# Antibody Fv variants against a Flavobacterium TonB C-terminal domain-containing protein

The target was a TonB C-terminal domain-containing protein from Flavobacterium. Its site comprised one face of a helix, the following loop, adjoining strand segments and the C-terminal tail.

Target sequence: MKKILFSAITLFIVSFASAQATATYIDDAPYNFEEVEIRPEFPGGNNELMSYIGKNFKIPDYEGNGGTLKIAFIIEIDGSITNVKVVKDLGEGTGAEAKRVISSSPKWSSGENRGKKVRVLYELPIKIASQG

Starting Fv: VH: QVQLVQSGAEVKKPGASVKVSCKASGYTFTGYNMHWVRQAPGQGLEWMGRIRPDKGTTKYAPRLQDRVTMTRDTSTSTVYMELSSLRSEDTAVYYCARFNSKTHSLDYWGQGTTVTVSS VL: DVVMTQSPLSLPVTLGQPASISCKSSQSFLTVFGKNFLNWFQQRPGQSPRRLIYEGSSRASGVPDRFSGSGSGTDFTLKISRVEAEDVGVYYCMQLYEFPFTFGQGTRLEIK

The predicted pose of the binder on its target:
């Protein structure tokens, strides 16, 4: 008796889980930065973005060699920055510091496709100089 | 009043080693990294590497990394550069130079040490 | 390695006239920091190098205001507005962005 009741409960749970797995999915995936008609922009353009990062990026005891780290993030339709991820790290806290600086960004202009604001995924390369 | 005073001229045979010293004064020794740059006769400048005097950690030019060793003595405010397996092409003036992180630059240079490698 | 290319390599100049020295890098330094990690040095005959310019355009303390640096990215220029006899020597650019740090070949400035 116990084995039959357990099997029936398991079958019901699997069927219920299968129904949830087939629930309608609303795709809200962001567009790639290179694919939008109107690209998001940091206030004042790319030169101001570079100045913002350079002014705010602090690694006082970094011994690593120079290189390029990569930070991915989403520019939302209100221009806010979300989902900041370190895609390529150079170590010694450079990734975490880049994440902190990007997460503190002022609002960007939003991306647009077909006259509508869209969410945009951007991968920003950040060149780090060697500390001499 | 920052001063970098280097050891005197050296004459060496091929295959020998040389160790050049650079004594710093007029500033906090451990607060500034020290670089070594050399200049062959009639030639330009070649960066050899640098040492952090606070940690003793180093970065070397890849072309020299198998033969160069940089050390420091914080009690005497002195950095050293040792170059082994000397060749005639290592004949040069060797300079120490202080790195200033606020200006991202080599702001003070030693007087230079002539090393001559000849048979 | 970042290659730094200076031109001209030899620069004869009439006393009191301007001089201009070009330095081009194989890679751009102007990125996320908004600063150019490029130095200019002067080496007078028989002397150690002396810092003239840091960060591409900032004049070092004690350097006469007839010296100026400009440029960004890959292209940099050192200018002397009125050449004086004491300016004779070799001028080097140096990139301090990534190891190994590298110099230009040098420009020898001479009075005609």
């Amino acid at each position: 008796m116990k084995k039959i009741l357990f099997s029936a409960i398991t079958l019901f749970i699997v069927s219920f889980a299968s129904a949830q797995a087939t629930a309608t999915y609303i795709d809200d995936a962001p567009y790639n930065f290179e694919e939008v008609e109107i690209r998001p922009e940091f206030p004042g353009g790319n030169n101001e973005l570079m100045s913002y990062i350079g002014k705010n990026f602090k690694i006082p005891d970094y011994e690593g060699n120079g290189g390029t780290l990569k930070i991915a993030f989403i520019i939302e339709i209100d221009g806010s920055i979300t989902n900041v991820k370190v895609v390529k790290d150079l170590g010694e806290g450079t990734g975490a510091e880049a994440k902190r600086v990007i997460s503190s960004s002022p609002k960007w202009s939003s991306g647009e496709n077909r006259g509508k604001k869209v969410r945009v995924l951007y991968e920003l390369p950040i060149k780090i100089a060697s500390q001499g | 009043q920052v001063q970098l005073v280097q050891s005197g001229a050296e004459v060496k045979k091929p295959g020998a080693s040389v160790k050049v010293s650079c004594k710093a004064s007029g500033y906090t020794f451990t607060g500034y990294n020290m670089h070594w740059v050399r200049q062959a006769p009639g030639q330009g400048l070649e960066w050899m590497g640098r040492i952090r005097p606070d940690k003793g950690t180093t970065k070397y030019a890849p072309r020299l990394q198998d033969r160069v060793t940089m050390t420091r003595d914080t009690s005497t405010s002195t950095v050293y550069m040792e170059l082994s397996s000397l060749r005639s092409e290592d004949t040069a003036v060797y300079y120490c130079a202080r790195f200033n992180s606020k200006t991202h630059s080599l702001d003070y240079w030693g007087q230079g040490t002539t090393v001559t490698v000849s048979s | 390695d970042v290659v730094m290319t200076q031109s001209p390599l030899s620069l004869p100049v009439t006393l009191g006239q301007p001089a201009s020295i070009s330095c081009k890098s194989s890679q751009s330094f102007l990125t996320v920091f908004g600063k150019n990690f490029l130095n200019w040095f002067q080496q007078r005959p028989g002397q150690s190098p002396r810092r003239l310019i840091y960060e591409g355009s900032s004049r070092a303390s004690g350097v006469p205001d007839r010296f100026s640096g400009s440029g960004s990215g890959t292209d940099f220029t050192l200018k002397i507005s009125r050449v004086e006899a004491e300016d004779v020597g070799v001028y080097y650019c140096m990139q301090l962005y990534e190891f190994p740090f590298t110099f230009g070949q040098g420009t020898r400035l001479e009075i005609k």

All structures were computed, and every outcome reflects a prediction about the interface rather than a measurement. Binder residues carry the prefix H: (heavy) or L: (light), target residues have none, and numbering is sequential along each chain.

In the starting model, CDR-L1 lay against the helix and the I126–I128 strand, CDR-L3 met N65 and S130, and the heavy chain engaged D61, E63 and the terminal G132. Each design was compared with its template, the best design up to that point.

## Design 1

L:F37->W/L:F101->Y was expected to enhance affinity over the starting Fv. In CDR-L1, L:W37 rested on A129 as phenylalanine had. In CDR-L3, L:F101 had lain against S130 and G132, whereas tyrosine hydrogen-bonded to S130 and the G132 backbone. Elsewhere, H:K59 gained a hydrogen bond to N65. The added hydroxyl plausibly suited the polar tail, although neither mutation was tested alone. This design became the template.

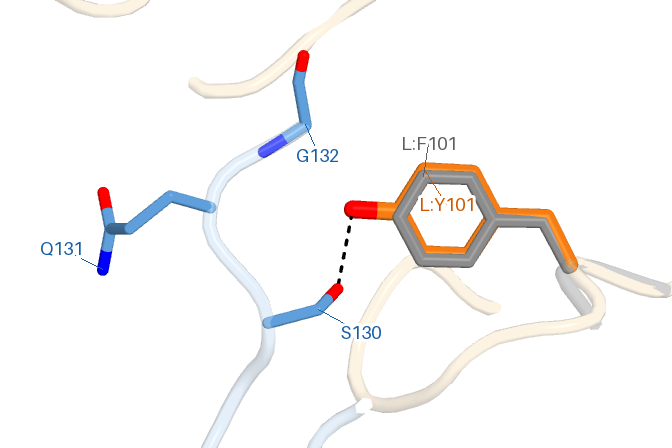
L:F101->Y near S130, Q131 and G132, with the old binder laid onto the new pose, the old side chain gray, the new one orange and target residues blue. These views use one predicted model apiece and draw its polar contacts as dashes; a bond that most other predictions lack is treated as absent in the text.

## Design 2

With H:K55->A/L:F33->W, predicted affinity decreased. Alanine removed the salt bridge from H:K55 in CDR-H2 to D61, and H:R52 also lost its pairing with D61. L:W33 kept the contact with helix residue G54 and added a hydrogen bond to its backbone. The lost charge pairing may have outweighed that gain, and the template was retained.

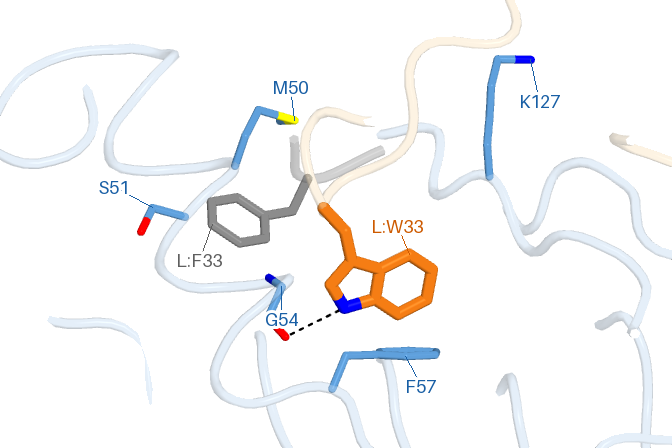
L:F33->W beside target residues M50, G54 and F57.

## Design 3

H:H35->N/H:R52->N/H:K59->Y came out behind in the prediction. H:N35 kept the hydrogen bond to the G132 backbone but lost histidine's packing. H:N52 offered only a hydrogen bond to E63 in place of salt bridges to D61 and E63. H:Y59 leaned on N65, whereas lysine had hydrogen-bonded to N65 and the E63 backbone. Removing positive charge opposite an acidic loop was a likely cost, and none of the mutations was kept.

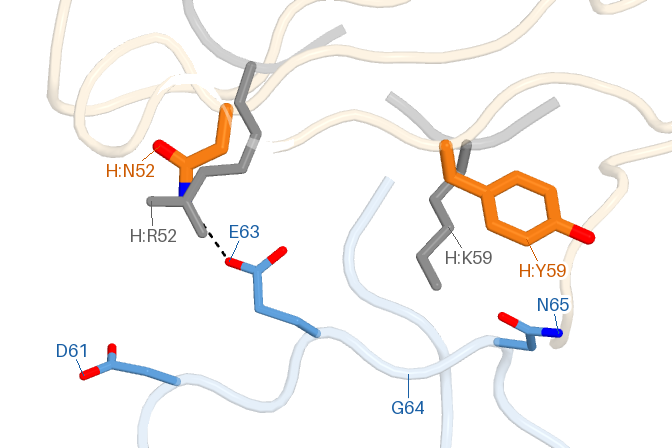
H:K59->Y and H:R52->N facing D61, E63 and N65.

## Design 4

H:K59->Y alone was predicted to diminish binding sharply. The complex could not be modelled reliably, so the tyrosine's contacts were unknown. A rigid, neutral ring presumably could not replace the flexible lysine's bonds to N65 and the E63 backbone. The contacts did not explain why design 3, which contained this mutation, suffered less. The template stayed unchanged.

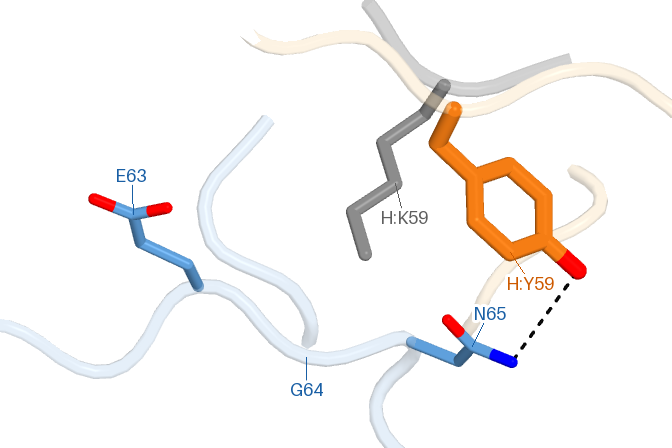
H:K59->Y with target residues E63, G64 and N65.

## Design 5

The modelled interaction became much weaker with L:E98->T/L:F99->S, and no dependable pose emerged. In the template's CDR-L3, L:E98 lay on G66, while L:F99 covered N65, S130 and G132 and paired its backbone with that of N65. A small polar serine probably could not span the loop and tail, though L:T98 may also have contributed. Both mutations were dropped.

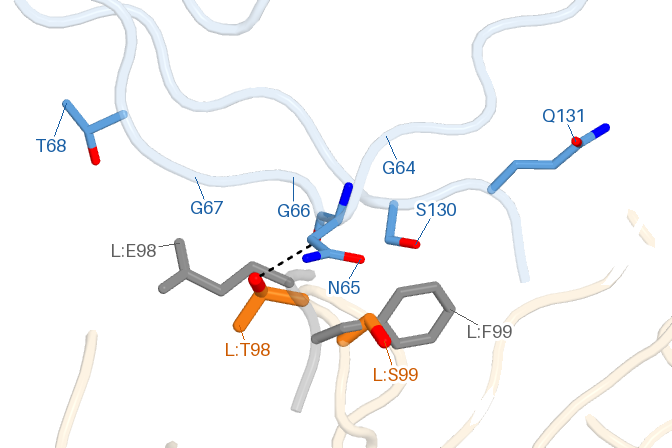
L:F99->S and L:E98->T near N65, G66 and S130.

## Design 6

L:V32->W/L:W37->L left predicted affinity about the same. In CDR-L1, L:V32 had only grazed M50 and K127, whereas tryptophan spread across M50, I53, G54, F57 and I126–I128. Meanwhile, L:L37 made only faint contact with A129, on which L:W37 had rested. A gain on the largely hydrophobic patch may have been offset at A129. The template was kept.

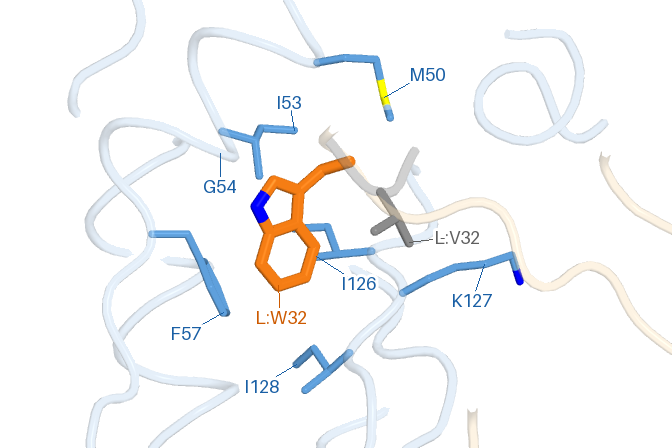
L:V32->W among M50, I53, F57 and I126–I128.

## Design 7

L:F29->L/L:T31->G/L:F99->S was expected to reduce affinity greatly, and the binder's placement was too uncertain to interpret. Beforehand, L:F29 had made no persistent target contact and L:T31 had merely brushed M50 and K127. Loss of the L:F99 ring, shared with design 5, was the simplest explanation, but the other mutations could have unsettled CDR-L1. None was carried forward.

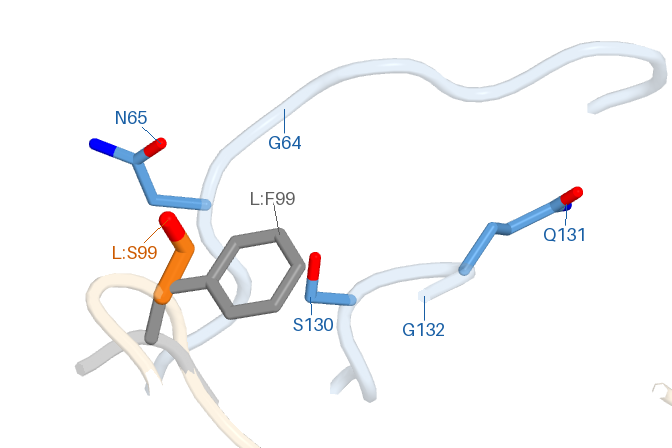
L:F99->S beside N65, S130 and G132.

## Design 8

H:R52->K/L:T31->V came out roughly level in the prediction. Lysine kept arginine's salt bridge to E63 and gained a hydrogen bond to Q131, while neither it nor H:K55 paired with D61. L:V31 remained as marginal to M50 and K127 as threonine had been. This suggested that D61 pairing was dispensable when positive charge still met E63. The template did not change.

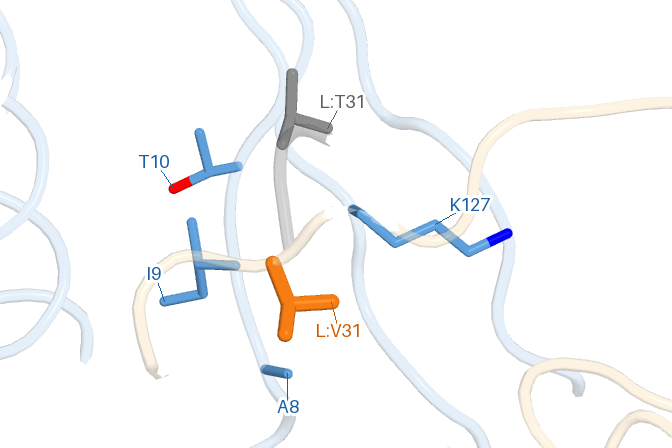
L:T31->V with A8, I9, T10 and K127, the old binder laid onto the new pose.

## Design 9

With L:L96->M/L:F99->M, the modelled interaction was essentially unchanged. L:M96, like leucine, scarcely reached S130. L:M99 preserved the backbone bond to N65 and the packing against N65, S130 and G132, implying that a long hydrophobic side chain could stand in for the ring. Neither mutation was adopted.

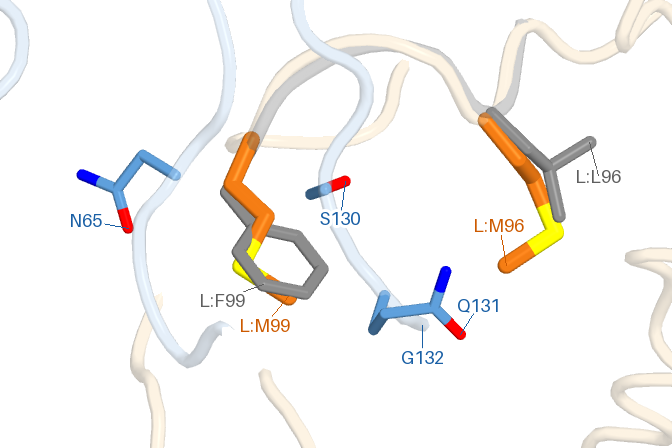
L:F99->M and L:L96->M near N65 and S130–G132, the old binder laid onto the new pose.

## Design 10

H:K55->R made little difference to predicted affinity. Lysine had paired with D61, and arginine reached E63 as well. The extra salt bridge may have added little because H:R52 already engaged E63, and because charged groups pay a price for shedding water. The template kept lysine.

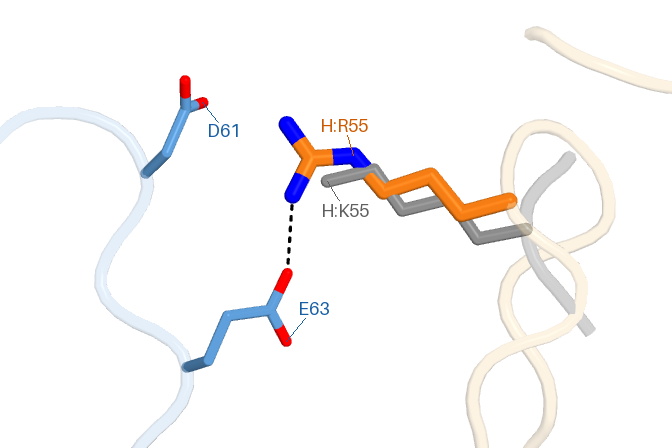
H:K55->R opposite D61 and E63.

## Design 11

H:F99->W/L:V32->Y/L:F99->L was predicted to bind about as well as the template. In CDR-H3, H:W99 met G132 as phenylalanine had. L:Y32 went beyond valine's slight contacts to cover M50, I53, G54 and I126 and hydrogen-bond to the K127 backbone. L:L99 held N65 and S130 but no longer reached G132. Gains and losses may have cancelled, and the mutations were set aside.

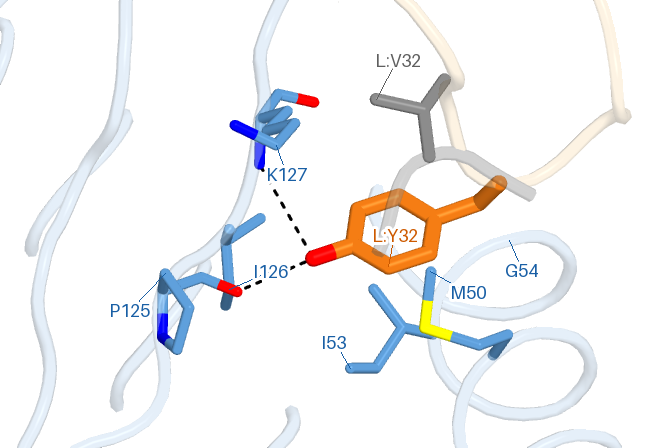
L:V32->Y near M50, I53, G54, I126 and K127.

## Design 12

L:Y97->L was predicted to boost binding. This CDR-L3 residue hydrogen-bonded to S130 through its backbone both before and after the mutation. Elsewhere, L:T31 settled against K127 and H:R50 lost its bond to the Q131 backbone. The contacts did not clearly explain the gain, although the smaller leucine may have fitted more easily beside the strand. This design became the template.

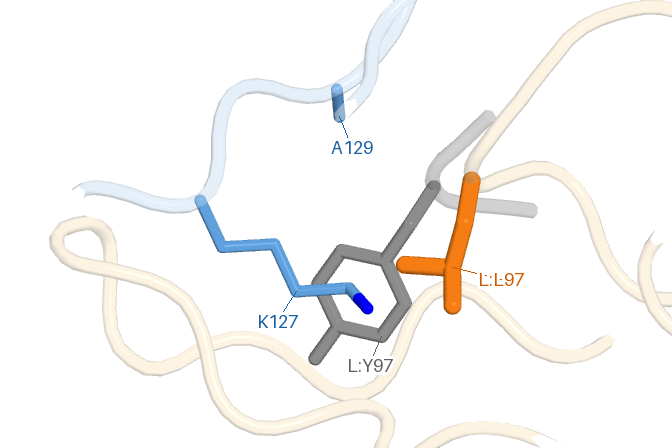
L:Y97->L beside K127 and A129.

## Design 13

Predicted affinity decreased steeply with L:F99->P. Proline still touched N65 and S130 but lost the G132 contact and the backbone pairing with N65. Neighbouring L:L97 lost some of its hydrogen bonding to S130, and L:E98 left G66. Because proline lacks an amide hydrogen and restricts the backbone, it probably disrupted the fit of CDR-L3. The mutation was not kept.

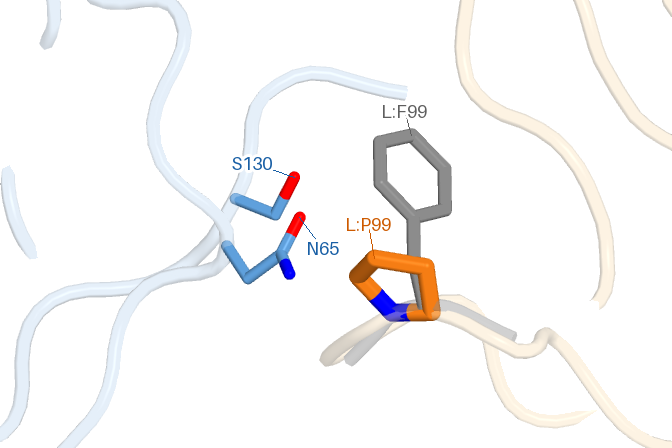
L:F99->P near N65 and S130, the old binder laid onto the new pose.

## Design 14

L:F99->A/L:Y101->R came out far behind in the prediction. Alanine preserved the backbone bond to N65 but reached neither S130 nor G132. L:R101 bonded to the backbone of S130 and Q131, giving up tyrosine's hold on G132, and H:H35 also lost its packing there. Poorer enclosure of the target's terminus was a plausible cause, with neither mutation isolated. The template stood.

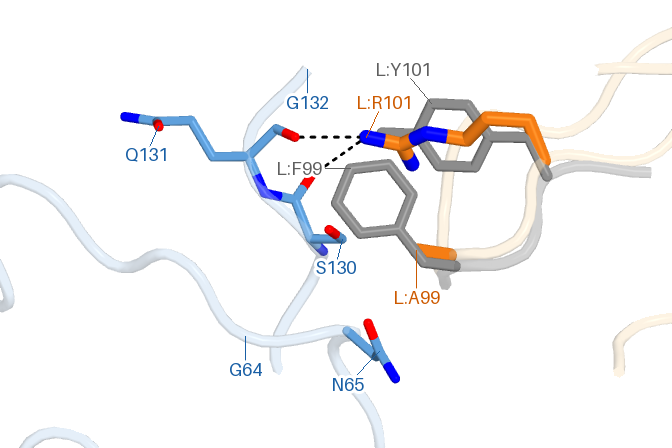
L:F99->A and L:Y101->R with N65 and S130–G132.

## Design 15

The modelled interaction became much stronger with L:T31->D/L:F33->Y/L:W37->L. L:F33 had rested on G54, and tyrosine added packing against F57 and a hydrogen bond to its backbone. L:D31 only skimmed K127 and A129, whereas threonine had lain against K127, and L:L37 maintained the A129 contact. H:R50 and H:R52 gained hydrogen bonds to Q131, while those from H:T57 to E63 and from L:Y101 to G132 disappeared. L:Y33 offered an appealing explanation, but its share could not be separated. All three mutations entered the template.

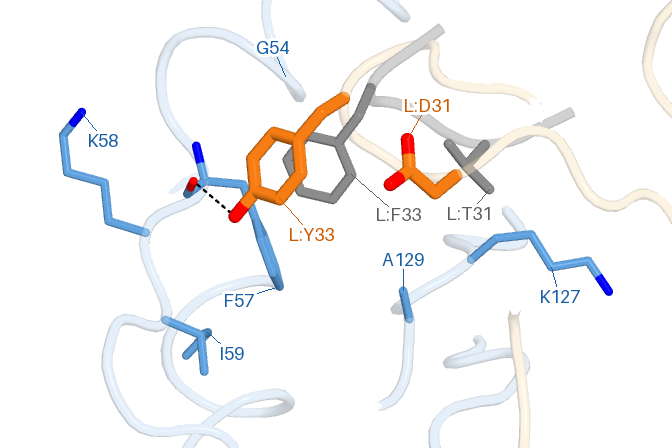
L:F33->Y and L:T31->D near G54, F57, K127 and A129.

## Design 16

L:V32->W was expected to reduce affinity substantially. In this template, valine sat against F57 and I126 and paired its backbone with that of K127. Tryptophan made only a glancing contact with M50, while L:Y33 lost F57 and L:L37 lost A129. The same mutation had been tolerated in design 6, suggesting that the remodelled CDR-L1 no longer had room for it. Valine was retained.

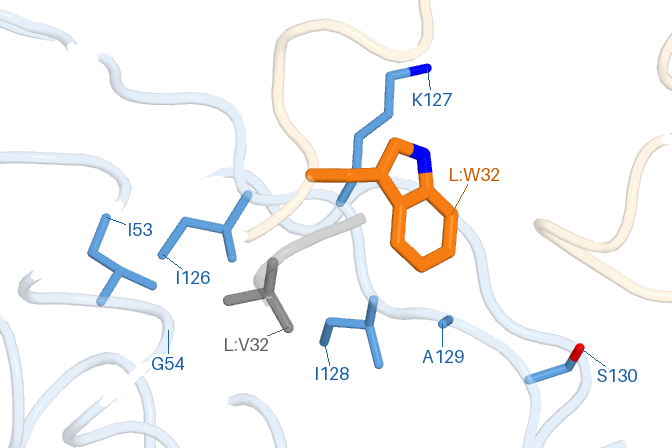
L:V32->W with I53, G54 and I126–S130.

## Final design and target preferences

Design 15 was the best overall, with predicted affinity far above that of the starting Fv. Its net mutations were L:T31->D/L:F33->Y/L:F37->L/L:Y97->L/L:F101->Y.

Final Fv: VH: QVQLVQSGAEVKKPGASVKVSCKASGYTFTGYNMHWVRQAPGQGLEWMGRIRPDKGTTKYAPRLQDRVTMTRDTSTSTVYMELSSLRSEDTAVYYCARFNSKTHSLDYWGQGTTVTVSS VL: DVVMTQSPLSLPVTLGQPASISCKSSQSFLDVYGKNLLNWFQQRPGQSPRRLIYEGSSRASGVPDRFSGSGSGTDFTLKISRVEAEDVGVYYCMQLLEFPYTFGQGTRLEIK

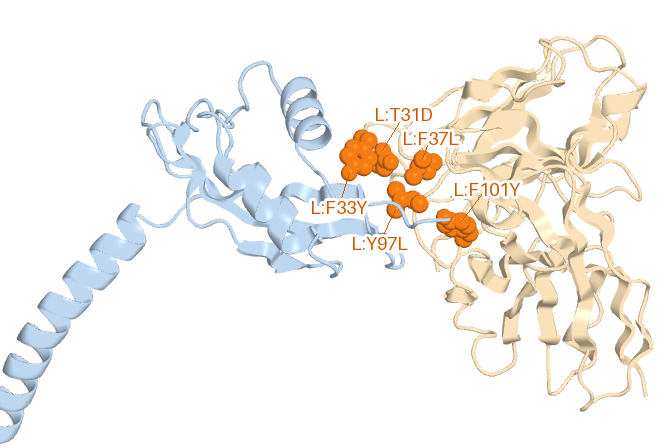
The whole final complex, with the target pale blue, the binder pale orange and side chains that differ from the start as orange spheres.

The predictions favored a CDR-L3 that bonded through its backbone to S130 and N65. Leucine was preferred to tyrosine at L:97, and the better designs carried tyrosine at L:101 to hydrogen-bond to S130. L:99 called for a sizeable hydrophobic side chain, with methionine and leucine tolerated in place of phenylalanine.

At the helix and strand, the favored CDR-L1 combined compact L:V32, L:Y33 against G54 and F57, and L:L37 on A129. On the heavy chain, the models favored positive charge at H:52 and H:55 facing the acidic loop and lysine at H:59, while H:N33, H:H35, H:R50 and H:F99 surrounded G132.

The clearest predicted liabilities were proline at L:99, tyrosine at H:59 and tryptophan at L:32 in the final CDR-L1. Combinations that shrank L:99 to serine or alanine, placed arginine at L:101 or removed CDR-H2 positive charge also fared poorly. Broader contact from a larger side chain did not by itself ensure higher predicted affinity.